The starting design is a 64-residue minibinder that lays its second helix against the target, an IrrE N-terminal-like domain-containing protein.

Target sequence: MIDALIAEAEARGFNVRWHRGGPKAAWIPTRNIVTVRVGMDDATTLCALAHELGHAHYGDPPGHHGAHELRADRFAARLLVSPAEYAAAEALYGPQLSLIAHELGVTVKVLKTWITLYERTAA

Starting binder: MDKEDFRRALEVAKKAGSITSARRYLNLLQAMSPDPVVEEYLRMVENGASLEEVIEAIKKEIEE

Predicted complex (target, then binder):
Amino acid sequence: MIDALIAEAEARGFNVRWHRGGPKAAWIPTRNIVTVRVGMDDATTLCALAHELGHAHYGDPPGHHGAHELRADRFAARLLVSPAEYAAAEALYGPQLSLIAHELGVTVKVLKTWITLYERTAA
Amino acid sequence: MDKEDFRRALEVAKKAGSITSARRYLNLLQAMSPDPVVEEYLRMVENGASLEEVIEAIKKEIEE
């Protein structure tokens, strides 16, 4: 799964790297690098990668900008969660977000972001 | 996407191991390079298509 996302990003000219220590992940626009920390669980690794791929996709500049962070969070949520998959997980566990997130293989943060997006478009 | 791009997508889908993994790859592909054929695959998955059905659809696209 993660390998397929990396391969697609690299086919498009992004360089995906791994690092030890420090932040979970980073987008380094001056070098076209997405980097992800080693040693994290699979859900955290996947969501960190997806978030940074959002920055890479939008070409975000260096620094921390709230709107760009929000956009990257939404990119990861739309990439990783679908309405059908959410509905199936909710049918199994009820509205228990930690159990649903575990079932979907994502972090609770990504799931909450997705629910907020989905509620706005469904309304 | 050209036939070479669809051949790559076929290999990814075959190795995905689950429909969820294949869908996530297809979502990234669509986000980075919008394509009406990929959009159709994503619609198939949302409507309950199996991994095998998605693989067959990609094979058909390569053959045509």
């Amino acid at each position: 799964m993660i390998d397929a996302l990396i391969a697609e990003a690299e086919a498009r000219g992004f360089n995906v790297r791994w690092h030890r220590g420090g932040p979970k992940a980073a987008w380094i626009p001056t070098r076209n690098i997405v980097t992800v920390r080693v040693g994290m669980d699979d859900a955290t690794t996947l969501c960190a990668l997806a978030h940074e791929l959002g920055h890479a996709h939008y070409g975000d500049p260096p620094g921390h900008h709230g709107a760009h962070e929000l956009r990257a969070d939404r990119f990861a949520a739309r990439l990783l969660v679908s309405p059908a998959e959410y509905a199936a997980a909710e049918a199994l566990y009820g509205p228990q977000l930690s159990l649903i997130a575990h079932e979907l293989g994502v972090t609770v943060k990504v799931l909450k972001t997705w629910i907020t997006l989905y509620e706005r478009t469904a309304a | 996407m050209d036939k070479e791009d669809f051949r790559r997508a076929l290999e990814v889908a075959k190795k995905a191991g689950s429909i969820t993994s294949a869908r996530r790859y297809l979502n990234l592909l669509q986000a980075m390079s919008p394509d009406p054929v990929v959009e159709e695959y994503l619609r198939m998955v949302e409507n309950g298509a199996s991994l095998e059905e998605v693989i067959e659809a990609i094979k058909k696209e390569i053959e045509e």

The binder's L28 sits among the target's L5, E8, L53, F75 and L79. Nearby, the binder's R23, R24 and N27 hydrogen-bond to the target's backbone, while E46 reaches from the third helix to target residues S82 through A84. All structures and binding outcomes here are computed, and none has been checked by experiment.

Q: What happens to binding when the binder carries R24->M?

A: Predicted binding deteriorates sharply. R24 rests against the target's M1 and L80 and hydrogen-bonds to the backbone of L80 and L104. Methionine's side chain cannot donate those bonds, which may be why the variant has no reliable modelled placement.

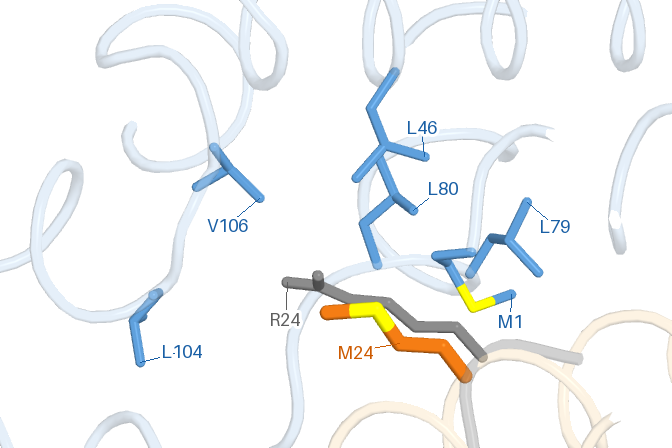
R24->M near target M1, L80 and L104, with the old side chain gray, the new one orange and target residues blue. In every panel, a dashed line is a polar contact in that particular model; some don't hold up in repeat predictions, and the text doesn't count them.

Q: What's the binding verdict on R23->S/Y25->F/E46->M?

A: Unfavorable: much weaker predicted binding. R23 normally forms a salt bridge with target E85, Y25 leans on target E8, and E46 hydrogen-bonds to target S82. No convincing complex emerges, and the three mutations' effects cannot be separated.

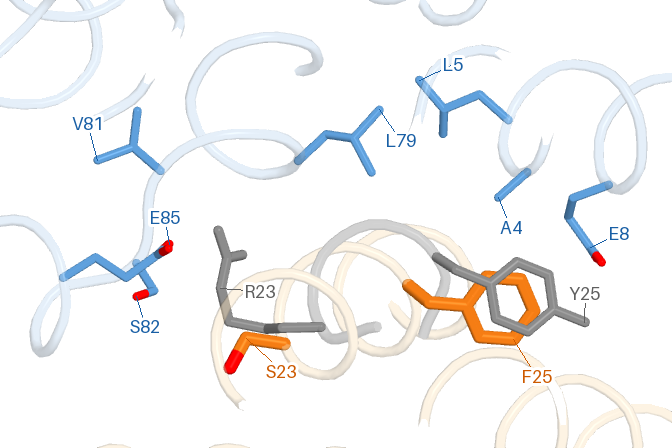
R23->S and Y25->F with target E8, L79, S82 and E85.

Q: In which direction does T20->V/L29->V/E46->N shift affinity?

A: Steeply downward, by prediction. V20 still touches target E85 but lacks threonine's hydrogen bond, and the shorter N46 only grazes target S82 and A84. V29 settles against target E8, apparently too little to compensate.

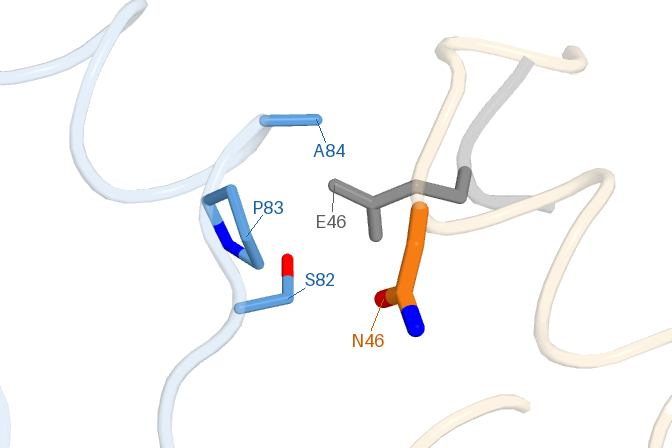
E46->N beside target S82, P83 and A84.

Q: Would you keep the L28->Y variant or drop it?

A: Keep it; predicted binding improves, and it becomes the running best. Tyrosine retains contact with target L5, E8, L53 and F75 while trading L79 for A9. The larger ring may fill this mostly hydrophobic pocket more fully.

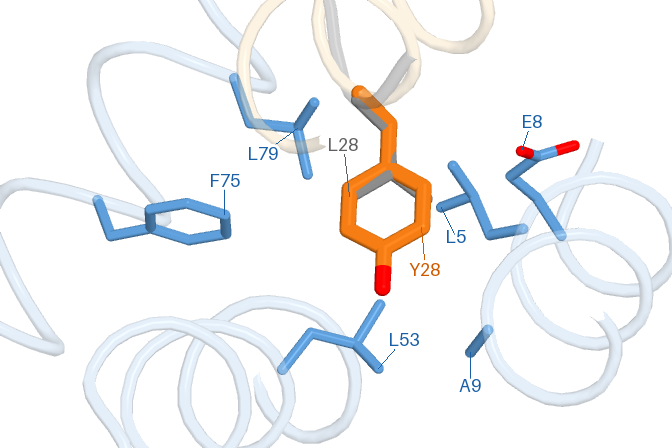
L28->Y among target L5, E8, A9, L53, F75 and L79.

Q: Is the interaction likely to be reinforced by R23->L?

A: No, it is predicted to be badly undermined. R23 hydrogen-bonds to the backbone of target L79 and L80 as well as pairing with E85. Leucine's side chain can do neither, which plausibly explains why this binder finds no dependable position.

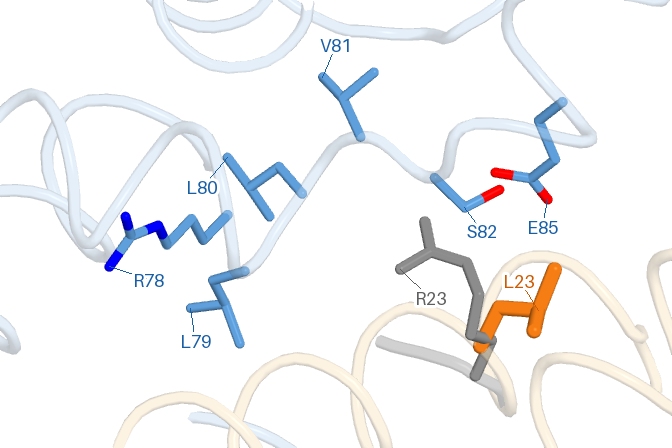
R23->L near target L79, L80, S82 and E85.

Q: Is N27->L predicted to strengthen or weaken binding?

A: To weaken it greatly. N27 hydrogen-bonds to the backbone of target R78 and L79; with leucine, the docking becomes uncertain. The lost bonds may matter, but so may the difficulty of fitting a branched, nonpolar group so close to that backbone.

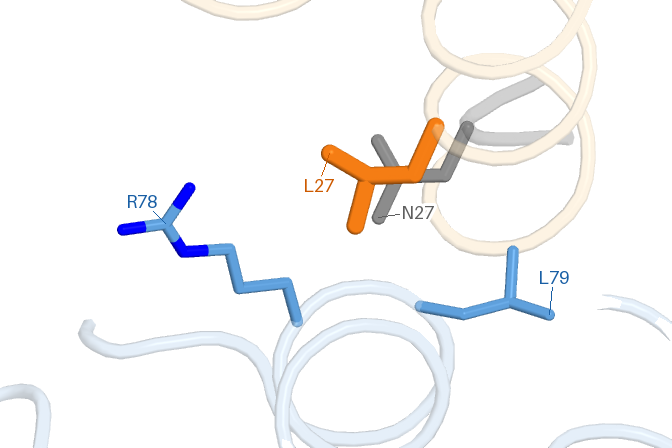
N27->L beside target R78 and L79.

Q: What happens to binding with Y25->L?

A: It is expected to deteriorate severely. In the running best, Y25 lies against target A4 and E8 and hydrogen-bonds to E8. Leucine touches target M1, A4 and L5 instead, and the binder's S21 and S33 lose their contacts with target M1 and R12. Nonpolar packing alone seems a poor substitute.

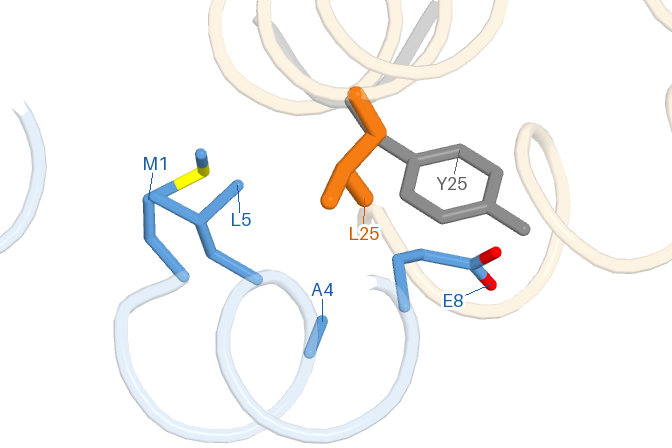
Y25->L with target M1, A4, L5 and E8.

Q: What's the verdict on T20->N/R23->T/N27->E?

A: Unfavorable: far weaker computed binding, with no trustworthy arrangement to inspect. All three original side chains make hydrogen bonds, to target E85 or the backbone of R78 through L80. Dismantling that network is a likely cause, though no single mutation can be blamed.

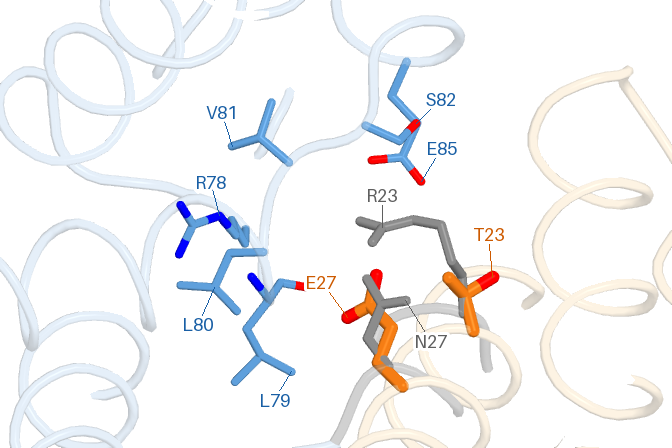
R23->T and N27->E, laid onto the earlier design's pose, near target R78, L79, L80 and E85.

Q: Which way does Y25->V move affinity?

A: Downward; predicted affinity drops a long way. Valine only brushes target A4, L5 and E8, and the binder's E46 loses its hydrogen bond to target S82. As with leucine, tyrosine's reach and hydroxyl appear to be missed.

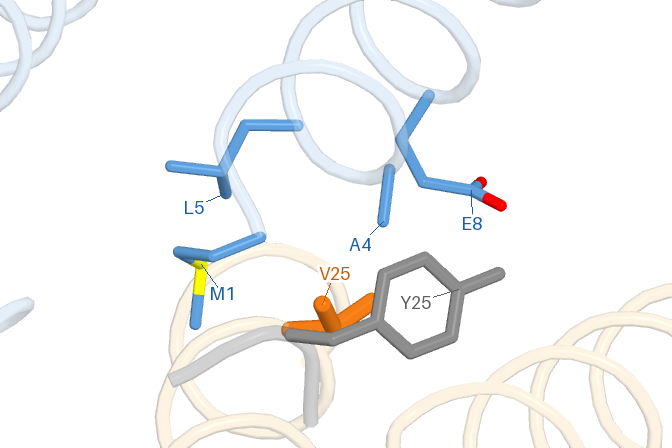
Y25->V with target M1, A4, L5 and E8.

Q: Would you keep or drop R23->Y?

A: Drop it; modelled binding suffers heavily. Tyrosine stays against target S82 but makes neither arginine's backbone bonds nor its salt bridge. The binder's E46 also loses its hydrogen bonds to target S82 and A84, suggesting that these two binder positions support each other.

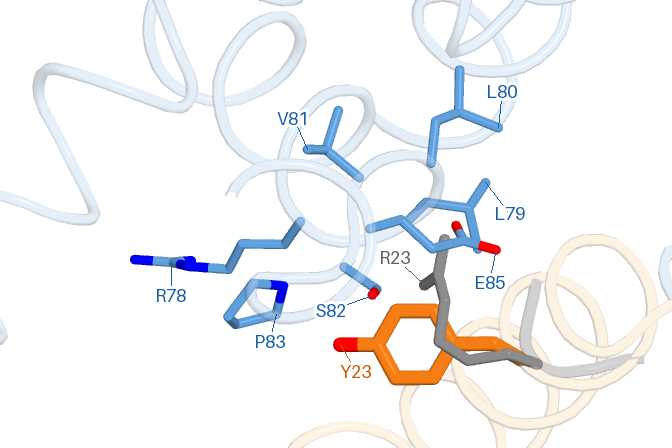
R23->Y near target L79, L80, S82 and E85.

Q: Is R24->K/Y28->I/V37->W likely to reinforce the interaction?

A: No, predicted binding is far weaker, and the binder's placement is unresolved. Lysine keeps R24's charge but offers fewer hydrogen-bond donors to the target backbone, while isoleucine changes the shape presented to the pocket. V37 has no consistent target contact to lose, but any of the three mutations could contribute.

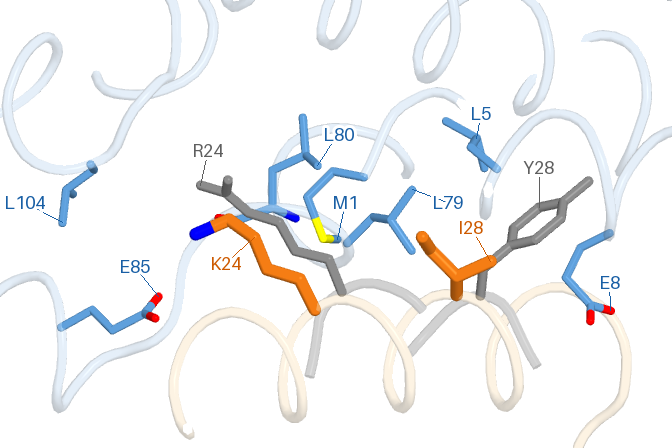
Y28->I and R24->K with target M1, L5, E8, L80 and L104.

Q: Is R23->M/A31->E/E46->W predicted to strengthen or weaken binding?

A: To weaken it drastically, leaving no well-defined complex. The variant removes two polar side chains that grip the target between L79 and E85. It also puts a charge where A31 meets target F75, so several explanations are plausible.

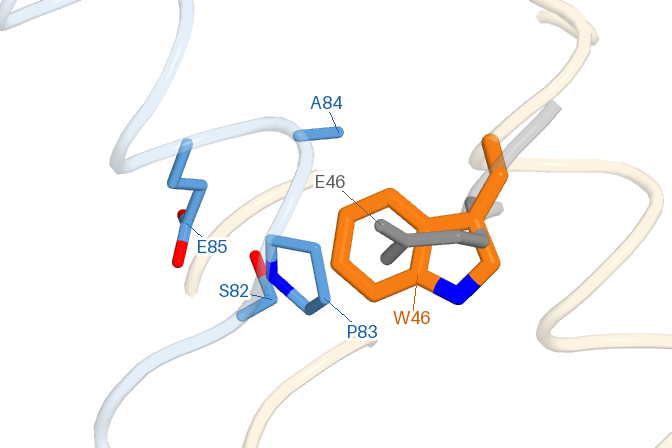
E46->W beside target S82, P83, A84 and E85.

Q: What happens when the binder carries Y25->T/Y28->E/M32->S?

A: Predicted binding falls steeply, and no credible fit is found. Y25's bond to target E8, Y28's pocket contacts and M32's packing against target R12 all involve large side chains. Glutamate probably suits that greasy pocket poorly, although its effect is not isolated.

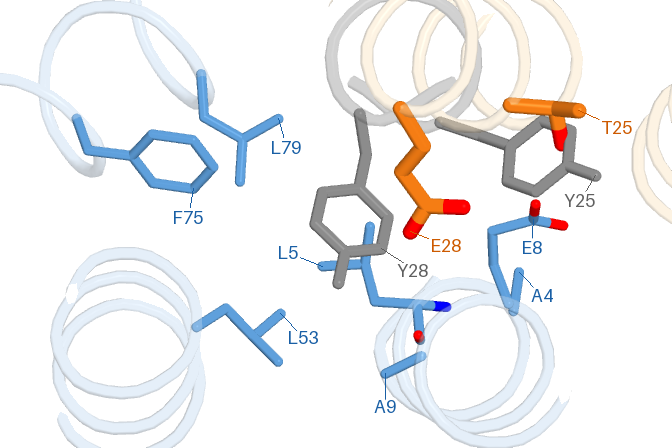
Y28->E and Y25->T, laid onto the earlier design's pose, with target L5, E8, L53 and F75.

Q: What's the binding verdict on A16->L/N27->A/Y28->L?

A: Favorable: stronger predicted binding, making this the running best. L16, on the first helix, reaches target A4, where alanine has no lasting contact. A27 gives up its backbone hydrogen bonds but still touches target L79, and L28 resumes its original pocket contacts. The gain comes even though the binder's T20 lets go of target E85 and Y25 leaves target A4.

N27's bonds are evidently dispensable in this setting, so leucine's earlier trouble at that position may be one of bulk or shape. The credit cannot be assigned to any one mutation.

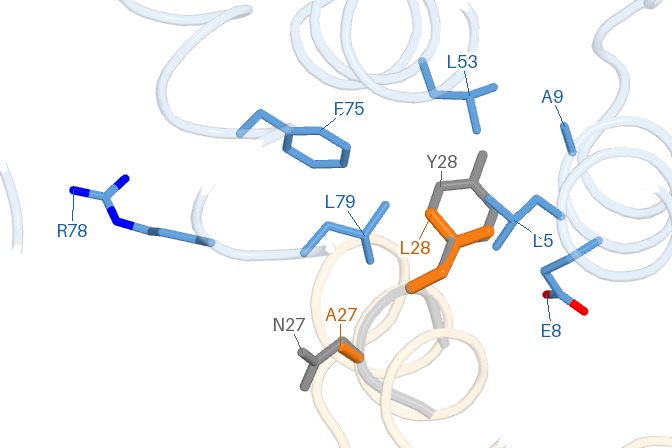
Y28->L and N27->A with target L5, L53, F75, R78 and L79.

Q: In which direction does L29->V shift affinity?

A: Neither; predicted affinity is about unchanged, and the running best stands. Both side chains rest on target E8. The binder's Y25 and M32 pick up target A4 and F14, while S33 loses its hydrogen bond to target R12, perhaps an even trade.

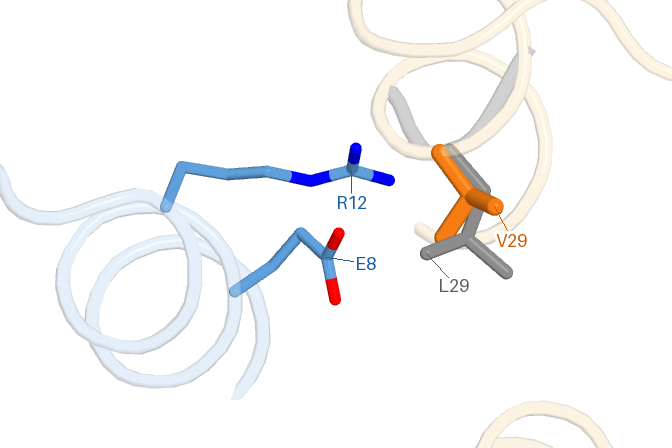
L29->V beside target E8 and R12.

Q: Would you keep S21->D/L29->V/S33->E or drop it?

A: Either way; computed binding hardly shifts, so it is not carried forward. D21 makes fuller contact with target M1, V29 stays on target E8, and E33 replaces a hydrogen bond to target R12 with a salt bridge. Charge pairs exposed to water often add little, which may apply here.

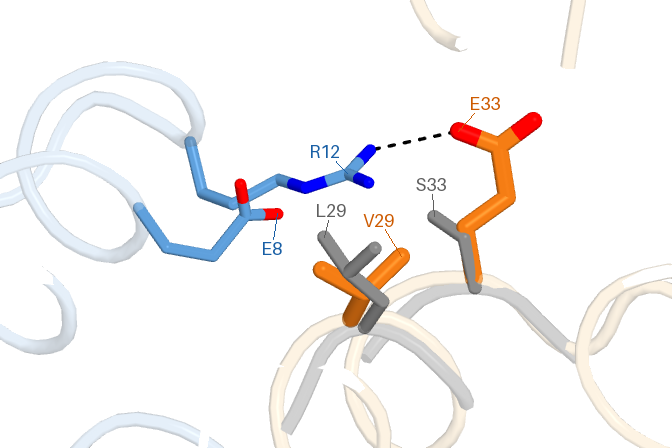
L29->V and S33->E beside target E8 and R12.

Q: Is the interaction likely to be reinforced by V12->I/L29->V/Q30->N?

A: No, it is predicted to stay much as it is, and the running best is retained. Binder position 12 only skims target A4 with either side chain, and position 30 never holds a contact. The remaining shifts match those of L29->V alone.

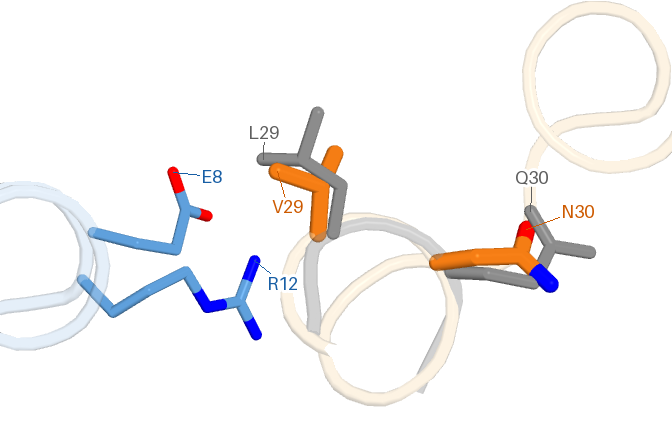
L29->V and Q30->N with target E8 and R12.

Q: Is S33->E predicted to strengthen or weaken binding?

A: Neither; predicted binding stays about level, and serine remains. This loop residue again swaps its hydrogen bond to target R12 for a salt bridge, and the two seem to be worth about the same.

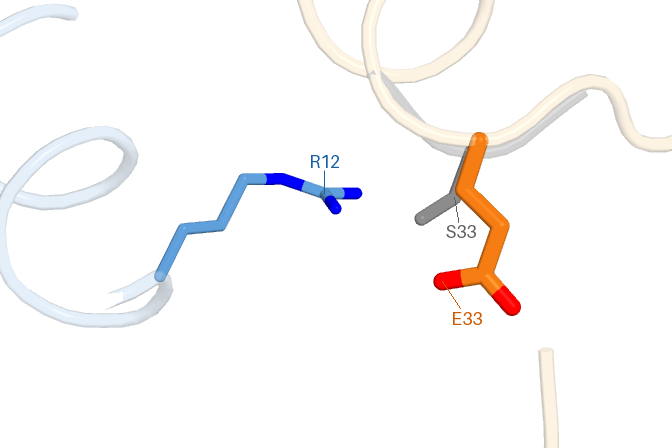
S33->E beside target R12.

The overall best is the A16->L/N27->A/Y28->L variant. Because position 28 returns to leucine, it differs from the start only by A16->L/N27->A, yet its predicted binding is far stronger and its interface is modelled with confidence.

Final binder: MDKEDFRRALEVAKKLGSITSARRYLALLQAMSPDPVVEEYLRMVENGASLEEVIEAIKKEIEE

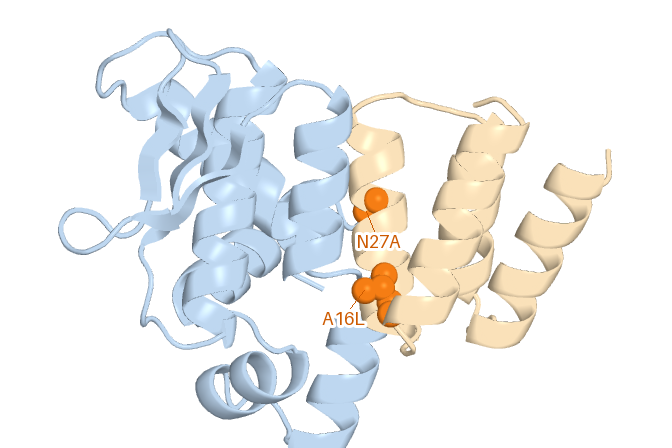
The final complex, with the target pale blue, the binder pale orange and the side chains from A16->L/N27->A as orange spheres.

So what does this target want? The predictions favor arginine at binder positions 23 and 24, where it can hydrogen-bond to the target backbone at L79, L80 and L104, with R23 also pairing with target E85. They favor tyrosine at 25 over leucine or valine, and leucine or tyrosine at 28 for the pocket around target L5, L53 and F75. The binder's E46 looks worth keeping for its bonds to target S82 and A84, though it is only ever mutated alongside other residues.

Leucine at 16 and a small alanine at 27 are favored as a pair, while the mutations at 12, 21, 30 and 33, and L29->V by itself, make little predicted difference. The predictions argue against replacing either arginine, shrinking Y25 or putting leucine at 27, and, more tentatively, against placing a charge on the target's hydrophobic patch.